Student: A tryptophan sits on a strand of this target, a type IV secretory system conjugative DNA transfer family protein from Kitasatospora. What suits the surface around it?

The target sequence: MTIHTRLIVGTTGSGKTYRLRQLAAQHAADPTVTVWAISPYNELTDTDHHTSPDGAERMLAAALALVEQRRTHGPEHQPTPHEPHLRILVDEVEQVLRQPEAGRMLLQLALTGRPAAVDTVLTASTHRLDLWPLALRDLLADDTEHLPRPHPYTED

The starting nanobody, numbered sequentially rather than by an antibody scheme: QVQLQESGGGLVQAGGSLTLSCAVSGLTFGRYIIGWFRQAPGKEREFVAAIPLFFDDTYYTDSVKGRFTISRDNAKNTVFLQMNSLKPEDTAVYYCAAGNIATKLYKPRSELYDYWGQGTQVTVSS

Modelled complex:
């Protein structure tokens, strides 16, 4: 499955974190894709590098530095094992967006990272989208997936 | 040009300690991950530990967890490997290596590191 910047929206228990773990697992054996994660939970620890939301600014700054380095070497970076695609999973992204510097870095990365083979996959709670920076919502409008509420045990 | 220079190897008794150093030059510090690998006689080179120069996180192979500590001093452009509770099976040539910040660390592979030092011998005797 080809992925560019993407937002997955759903309530607690809807499978957002599980979807991120599936993405990480898909890339685990691929030497051309490196996965970093920002998560308030210890559920994404089988990634190449992970941090809590308190560390988001440092991780995003490192990703932006990589974008800048790659852009000085051409208009589009082709992933290799030595210079892989960098995919950053941000679980419960609202905790990052509440931080002014990290939130601004996330937006900048979403706007500028793709030609440098750096992208993000974000998850969010359904009812908090109205609190987002308008530019980020506009950027992701066509790349948002809404997960259904979990059903009680007796329905399929 | 990029250079990695290991030092601090030697002969030590089982249960003893050594600190290895990796002096790093010619790299934009903060854009690379530094890893330690080792190769015992007759064995393949194996991953030991890694530290991203931009992050505080560290990574270790299972056999050295709790005994080895990787750290860095950015002012000196040097990465250290503190080796405690040494065992005869730790005997090897130890290499430091550098890969870009996006180098895949989950199940690390030596072929993904672009720059290598020449190695320093560590010998642990009974």
């Amino acid at each position: 499955m080809t992925i560019h910047t993407r937002l997955i929206v759903g309530t607690t228990g809807s499978g957002k974190t599980y979807r991120l773990r599936q993405l990480a697992a898909q890339h685990a054996a691929d030497p051309t894709v490196t996965v970093w994660a920002i998560s308030p939970y210890n559920e994404l620890t089988d990634t190449d590098h992970h941090t809590s939301p308190d560390g988001a600014e440092r991780m995003l700054a490192a990703a932006l530095a990589l974008v800048e380095q790659r852009r000085t070497h051409g208009p589009e970076h082709q992933p290799t094992p030595h210079e892989p695609h960098l995919r950053i999973l941000v679980d419960e992204v609202e905790q990052v967006l509440r931080q002014p510097e990290a939130g601004r870095m996330l937006l900048q990365l979403a706007l500028t990272g793709r030609p440098a083979a750096v992208d993000t996959v974000l998850t969010a709670s359904t009812h908090r989208l109205d609190l987002w920076p308008l530019a980020l919502r506009d950027l992701l409008a066509d790349d948002t997936e809404h997960l259904p509420r979990p059903h009680p045990y007796t329905e399929d | 040009q990029v250079q990695l220079q290991e030092s601090g190897g030697g002969l030590v008794q089982a249960g003893g300690s050594l600190t290895l150093s990796c002096a790093v030059s010619g790299l934009t510090f903060g854009r690379y991950i530094i890893g330690w690998f080792r190769q015992a006689p007759g064995k393949e080179r194996e991953f030991v530990a890694a530290i991203p120069l931009f992050f505080d996180d560290t990574y270790y192979t299972d056999s050295v967890k709790g005994r080895f500590t990787i750290s860095r001093d950015n002012a000196k452009n040097t990465v250290f490997l503190q080796m405690n509770s040494l065992k005869p099976e730790d005997t090897a040539v130890y290499y430091c290596a550098a890969g870009n910040i996006a180098t895949k660390l989950y199940k690390p592979r030596s072929e993904l590191y672009d720059y290598w030092g020449q190695g320093t011998q560590v010998t642990v005797s009974s």

Tutor: Each variant is compared with the parent sequence, the best design so far. All structures and binding effects here are computed, not measured.

Student: In CDR2, binder F55 touches target W36, H49, R58, M59 and A62, D56 pairs with target R58, and Y59 hydrogen-bonds to target D48 and H49. Is F55L/D56G/Y59I predicted to harm or help?

Tutor: To harm, greatly. No reliable pose emerges. Two aromatic rings and a salt bridge go together, so the blame cannot be divided.

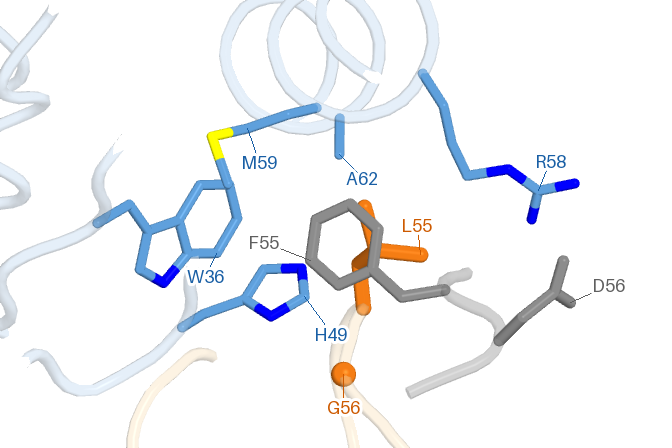
F55L and D56G near target W36, H49 and R58, with old side chains gray, new ones orange and target residues blue. The close-ups each come from a single predicted structure, whose polar contacts are dashed; the description keeps to bonds found in a majority of the models.

Student: In CDR3, binder K104 bonds to the backbone of target H27 and V33 and pairs with D48, while binder E111's backbone bonds to target H82. Does D56N/K104S/E111Y bring stronger predicted binding?

Tutor: No, it weakens sharply, with no dependable pose. Losing the charged partners of target R58 and D48 may contribute.

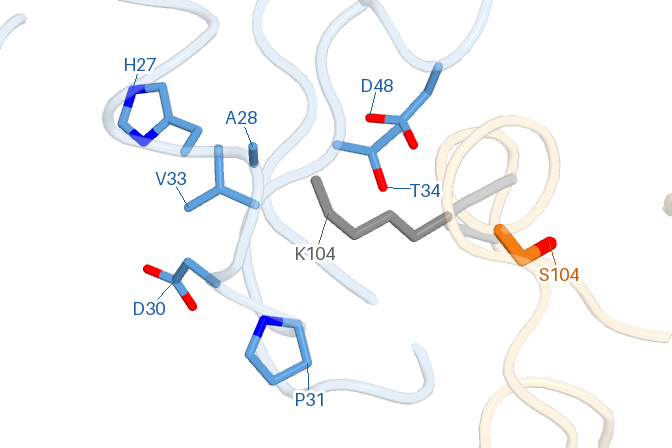
K104S laid onto the parent's pose, near target H27, V33 and D48.

Student: Binder L112 rests against target P81. Tighter or looser after Y59S/K104V/L112W?

Tutor: Much looser, by prediction, and the placement is uncertain. Serine and valine probably cannot reach the old partners, and tryptophan may crowd the target loop.

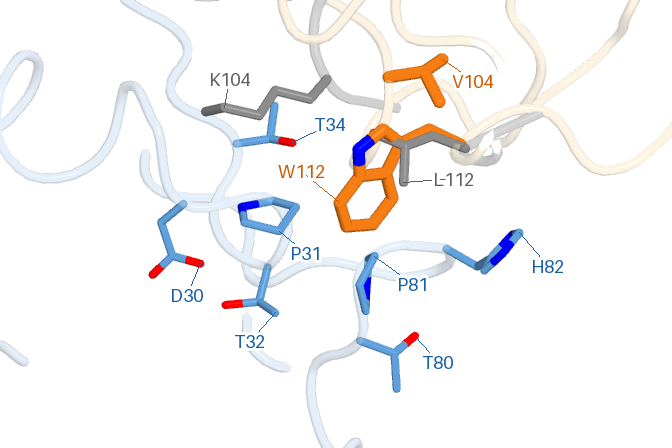
K104V and L112W laid onto the parent's pose, near target D30, P31, P81 and H82.

Student: Binder I101 touches target W36 and L66, and Y106 touches target A28 and D46. If I'm considering ordering F55W/I101F/Y106R, should I expect better or worse binding?

Tutor: Worse, in the model. Binder W55 bonds to target H49 but loses M59, F101 adds target A62, and R106 pairs with target D46. Two larger rings beside target W36 may fit awkwardly, though neither is tested alone.

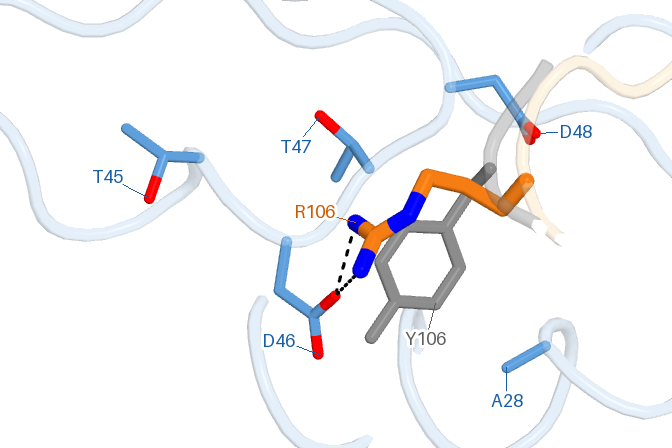
Y106R near target A28, D46, T47 and D48.

Student: Binder D57 leans on target H49 and hydrogen-bonds to it. Is D57S likely to strengthen binding?

Tutor: Yes, the prediction improves, and this becomes the parent sequence. Serine keeps the bond, perhaps while easing repulsion from a target surface that carries D46 and D48.

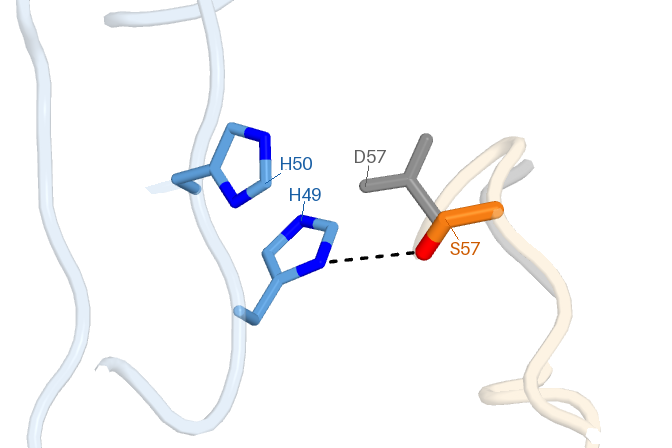
D57S beside target H49 and H50.

Student: Binder L105's backbone bonds to target D48, and L112 now touches target P81 and H82. With F55L/L105N/L112I, does the binder become less sticky?

Tutor: Yes, far less in the model. Binder L55 keeps only target H49 and M59, I112 just grazes target H82, and N105 retains the backbone bond. Binder S57 and N100 also lose bonds, suggesting disturbance across both loops.

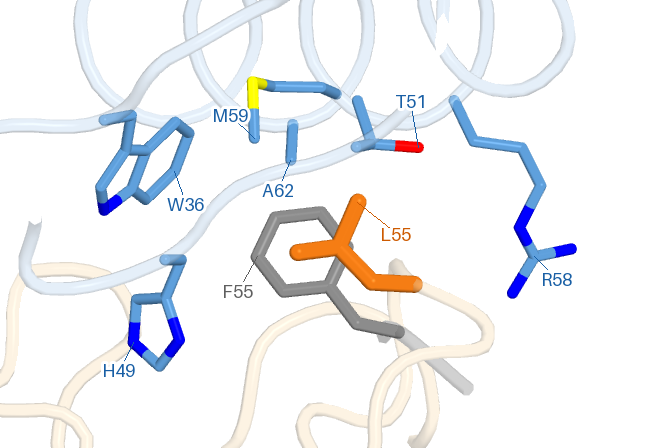
F55L near target W36, H49, R58 and M59.

Student: Binder F55 still spans the patch from target W36 to A62. Is F55D alone harmful or helpful?

Tutor: Neither; it is predicted to be roughly neutral, so the parent stays. Aspartate bonds to target H49, binder F54 gains contact there, and binder S57 loses its bond. The gains may offset the missing ring, which appears dispensable.

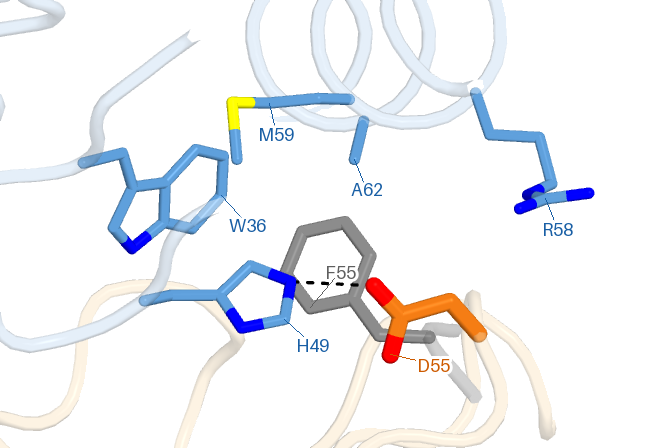
F55D near target W36, H49 and R58.

Student: Binder L105 holds target D48 through its backbone. Does L105F bring stronger binding?

Tutor: No, predicted binding weakens greatly. The ring meets target H49, but the D48 bond disappears and binder F54, F55 and S57 lose contacts. The bulkier side chain probably displaces CDR2.

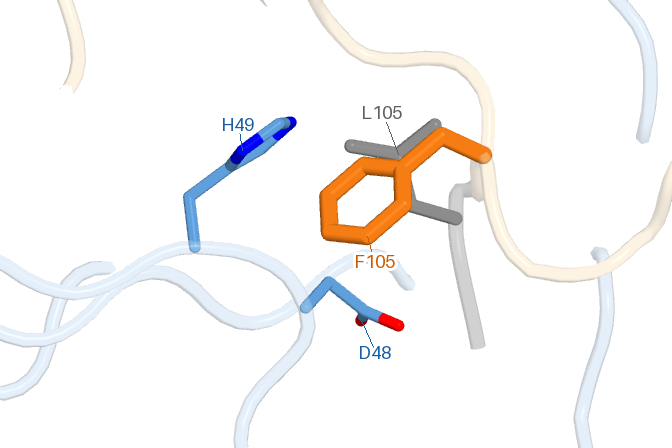
L105F beside target D48 and H49.

Student: Binder F29 has no lasting target contact, D56 pairs with target R58, and T103 brushes target T34. Tighter or looser after F29Y/D56E/T103I?

Tutor: Neither, really, by prediction. Binder I103 reaches target H82, Y29 stays unengaged, and E56 loses the salt bridge, which therefore seems inessential.

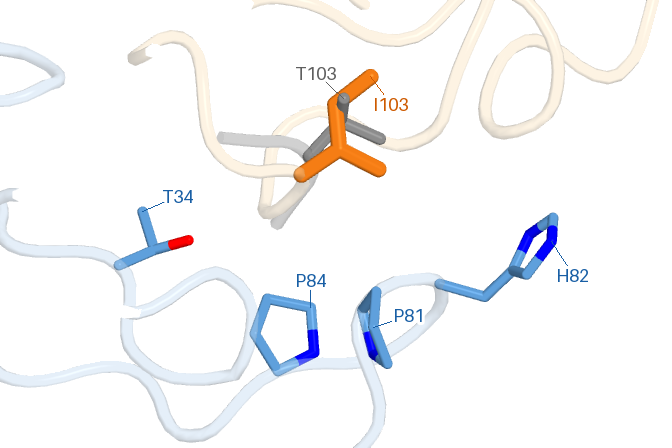
T103I near target T34, H82 and P84.

Student: Binder D114 bonds to target H82, and K104 to the backbone of target H27, D30 and V33. Would an order of F55D/K104R/D114S get me a better or worse binder?

Tutor: Far worse is the prediction, with no trustworthy pose. F55D alone is neutral, so suspicion falls on the other substitutions or the combination.

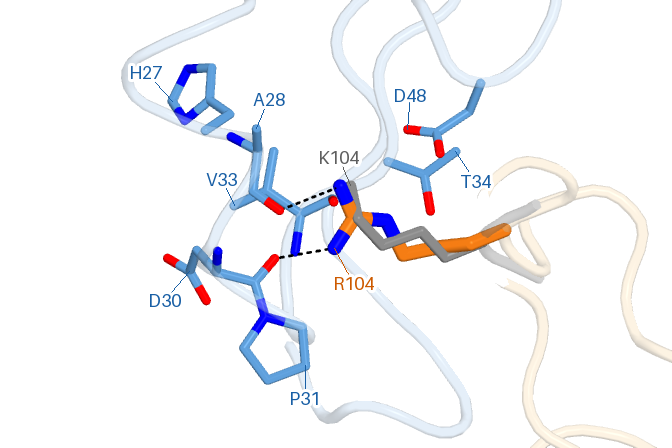
K104R near target H27, D30, V33 and D48.

Student: Binder Y106 touches target A28, and its backbone bonds to D48. Is F55D/K104R/Y106R likely to strengthen binding?

Tutor: Yes, likely, and all three enter the parent sequence. Binder R104 bonds to the backbone of target H27, A28, D30 and V33. Binder R106 bonds to the backbone of target A24 and D46 and takes over the D48 salt bridge, while D55 bonds to target H49. Arginine's broad, positive tip plausibly suits these backbone oxygens and acids. The previous variant's drop thus seems to involve D114S, or K104R lacking R106.

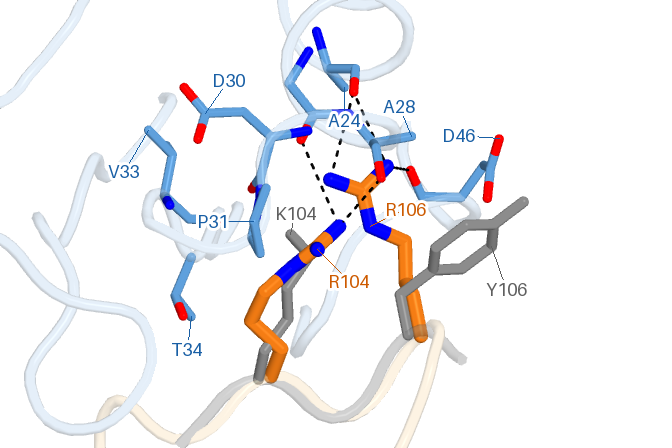
K104R and Y106R near target A24, A28, D30, V33 and D46.

Student: Binder F54 now covers target W36, H49, M59 and A62. Binder N100 bonds to target H82 and E83, and A102 bonds to target T34 by its backbone and touches P84. Does F54Y/N100S/A102S make it less sticky?

Tutor: Yes, much less by prediction, and no convincing pose remains. New hydroxyls at binder 54 and 102 may be costly against nonpolar surfaces, but nothing is isolated.

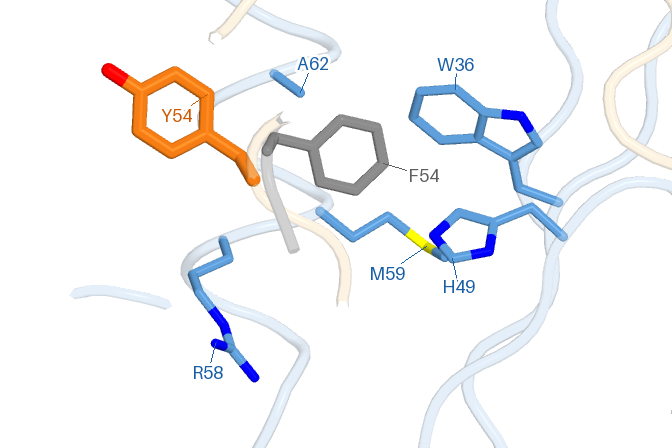
F54Y laid onto the parent's pose, near target W36, H49, M59 and A62.

Student: With binder F54 on that patch, R106 paired with target D48 and L112 against target P81 and H82, is F54I/R106Q/L112F harmful or helpful?

Tutor: Very harmful, in the model. Binder I54 loses target W36 and M59, Q106 loses the salt bridge and the bond to target A24, and F112 keeps the same neighbours. Lost ring coverage and charge could both matter.

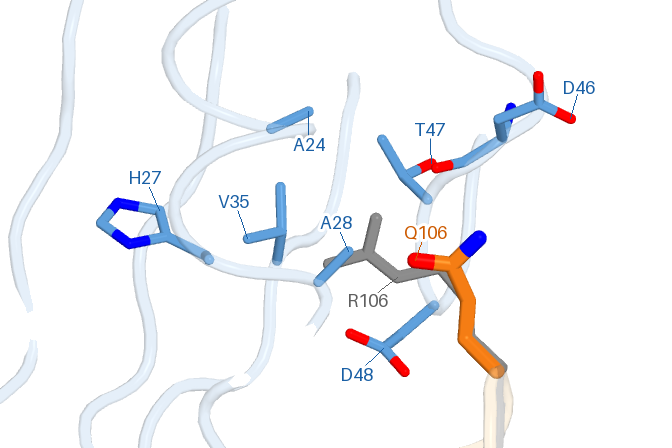
R106Q near target A24, D46, T47 and D48.

Student: Binder R31, in CDR1, skims target A65 and Q69, P52 skims target H49, and N100 bonds to target H82 and E83. Does R31L/P52V/N100S bring stronger binding?

Tutor: Yes, stronger binding is predicted, making this the parent sequence. Binder L31 settles against target A65, L66 and Q69, V52 meets target H49, and S100 keeps the bond to target E83. Better nonpolar contact is a plausible reason, though the credit is shared.

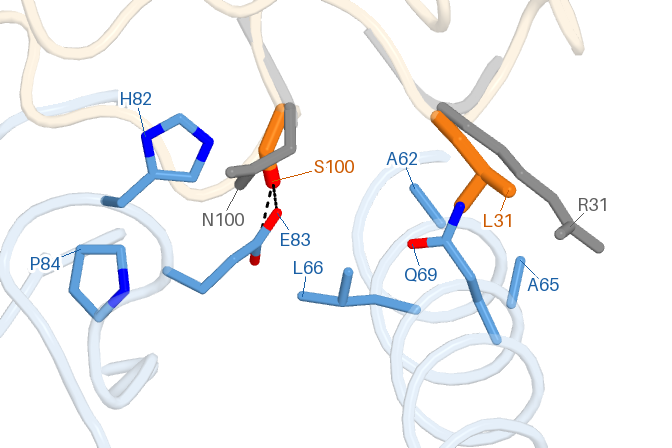
R31L and N100S near target A65, L66, Q69 and E83.

Student: Binder V52 touches target H49, T103 grazes target T34, and S110 has no persistent partner. Tighter or looser after V52A/T103I/S110A?

Tutor: Neither, as modelled. Binder A52 mostly withdraws from target H49, I103 reaches target H82, and A110 stays unengaged. Small gains and losses may cancel.

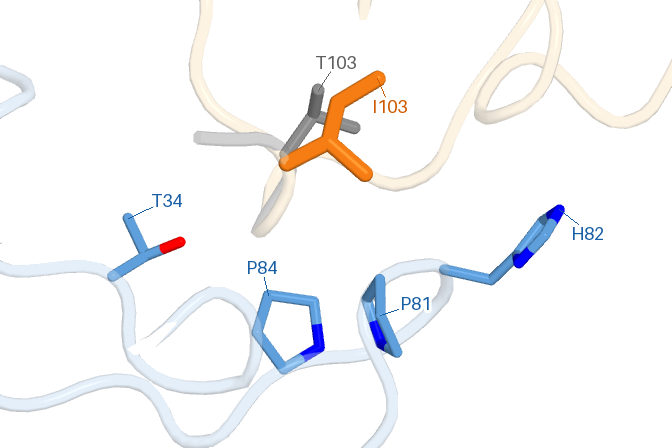
T103I near target T34, P81 and H82.

Student: Binder R104 bonds to the backbone of target A28, D30 and V33. If I order R104T, is it better or worse?

Tutor: Neither; the prediction is about the same, and the parent stays. Threonine gives up those bonds but forms one to target D48, and binder A102 regains target P84. A long, positive side chain seems optional here, at least with binder R106 present.

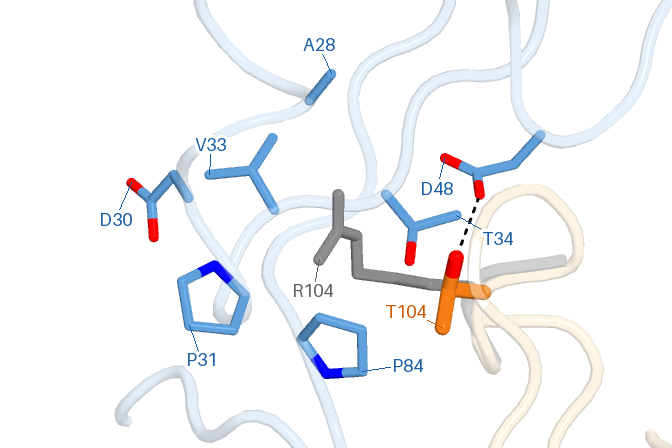
R104T near target D30, V33 and D48.

Student: Binder A102 and L105 make backbone bonds to target T34 and D48 respectively, and D114 bonds to target H82. Is A102L/L105R/D114S likely to strengthen binding?

Tutor: No, it probably weakens it greatly. The pose shifts: binder L102 reaches target L66, P84 and L86, R105 pairs with target D48, and S114 loses contact. Binder F29 displaces L31 at target A65 and Q69. The larger side chains may force this rearrangement.

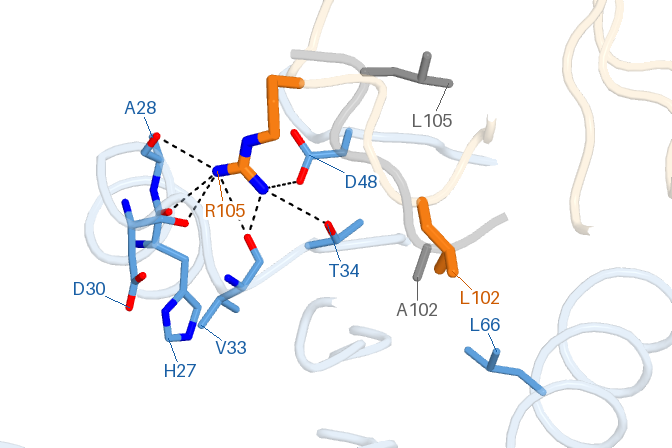
A102L and L105R near target D30, T34, D48 and L66.

Student: Binder Y59 bonds to target H49, while R104 and R106 hold the target backbone and D48. Does Y59E/R104G/R106I make it less sticky?

Tutor: Yes, far less by prediction. Binder E59 loses contact, G104 hardly reaches the target, I106 merely touches target D48, and L105 loses its backbone bond. Since threonine is tolerated at 104, the other substitutions or glycine's flexibility seem likelier causes than losing that arginine.

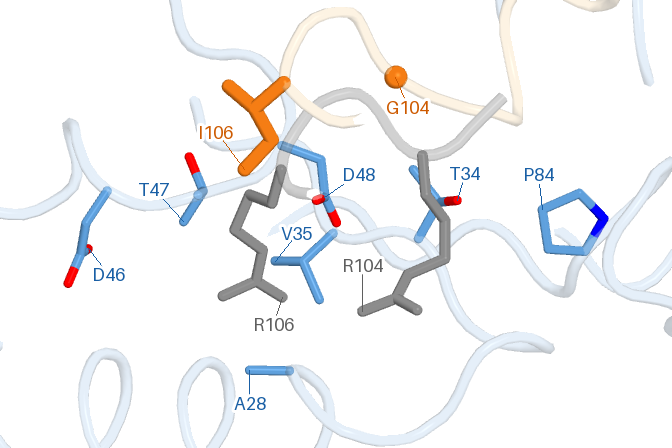
R104G and R106I near target T34, D46 and D48.

Student: Which design comes out best overall?

Tutor: The one carrying R31L/P52V/F55D/D57S/N100S/K104R/Y106R. It is predicted to bind far better than the start, with a confidently modelled interface.

Its sequence: QVQLQESGGGLVQAGGSLTLSCAVSGLTFGLYIIGWFRQAPGKEREFVAAIVLFDDSTYYTDSVKGRFTISRDNAKNTVFLQMNSLKPEDTAVYYCAAGSIATRLRKPRSELYDYWGQGTQVTVSS

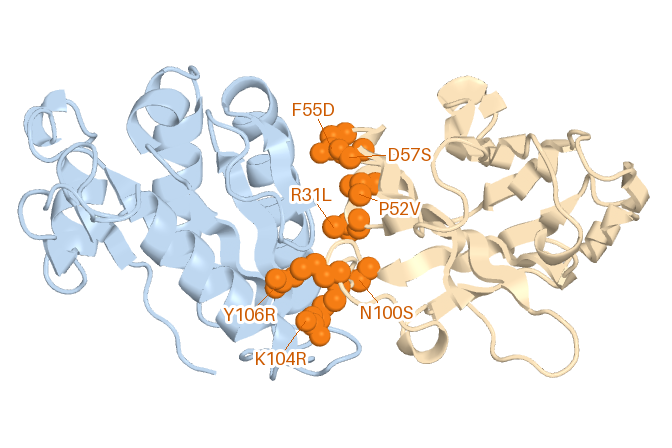
The final complex, target pale blue and binder pale orange, with side chains that differ from the start as orange spheres.

Student: So what does this target want?

Tutor: The predictions favor nonpolar cover over target W36 and the neighbouring helix, supplied by binder F54, I101 and L31. At target H49 they favor binder Y59 as a hydrogen-bond partner, and serine over aspartate at binder 57. Around target D46 and D48 they favor a long, positive side chain at binder 106, with the backbone of binder A102 and L105 bonding to target T34 and D48. Binder L112, D114 and a small polar residue at 100 hold the target loop from P81 to E83.

There is some freedom at binder 55, 103 and 104. The clearest thing to avoid is phenylalanine at binder 105. Every variant replacing binder F54, Y59, A102, L112 or D114 also fares far worse, but always with other substitutions present, so the predictions favor keeping them without showing that each is essential.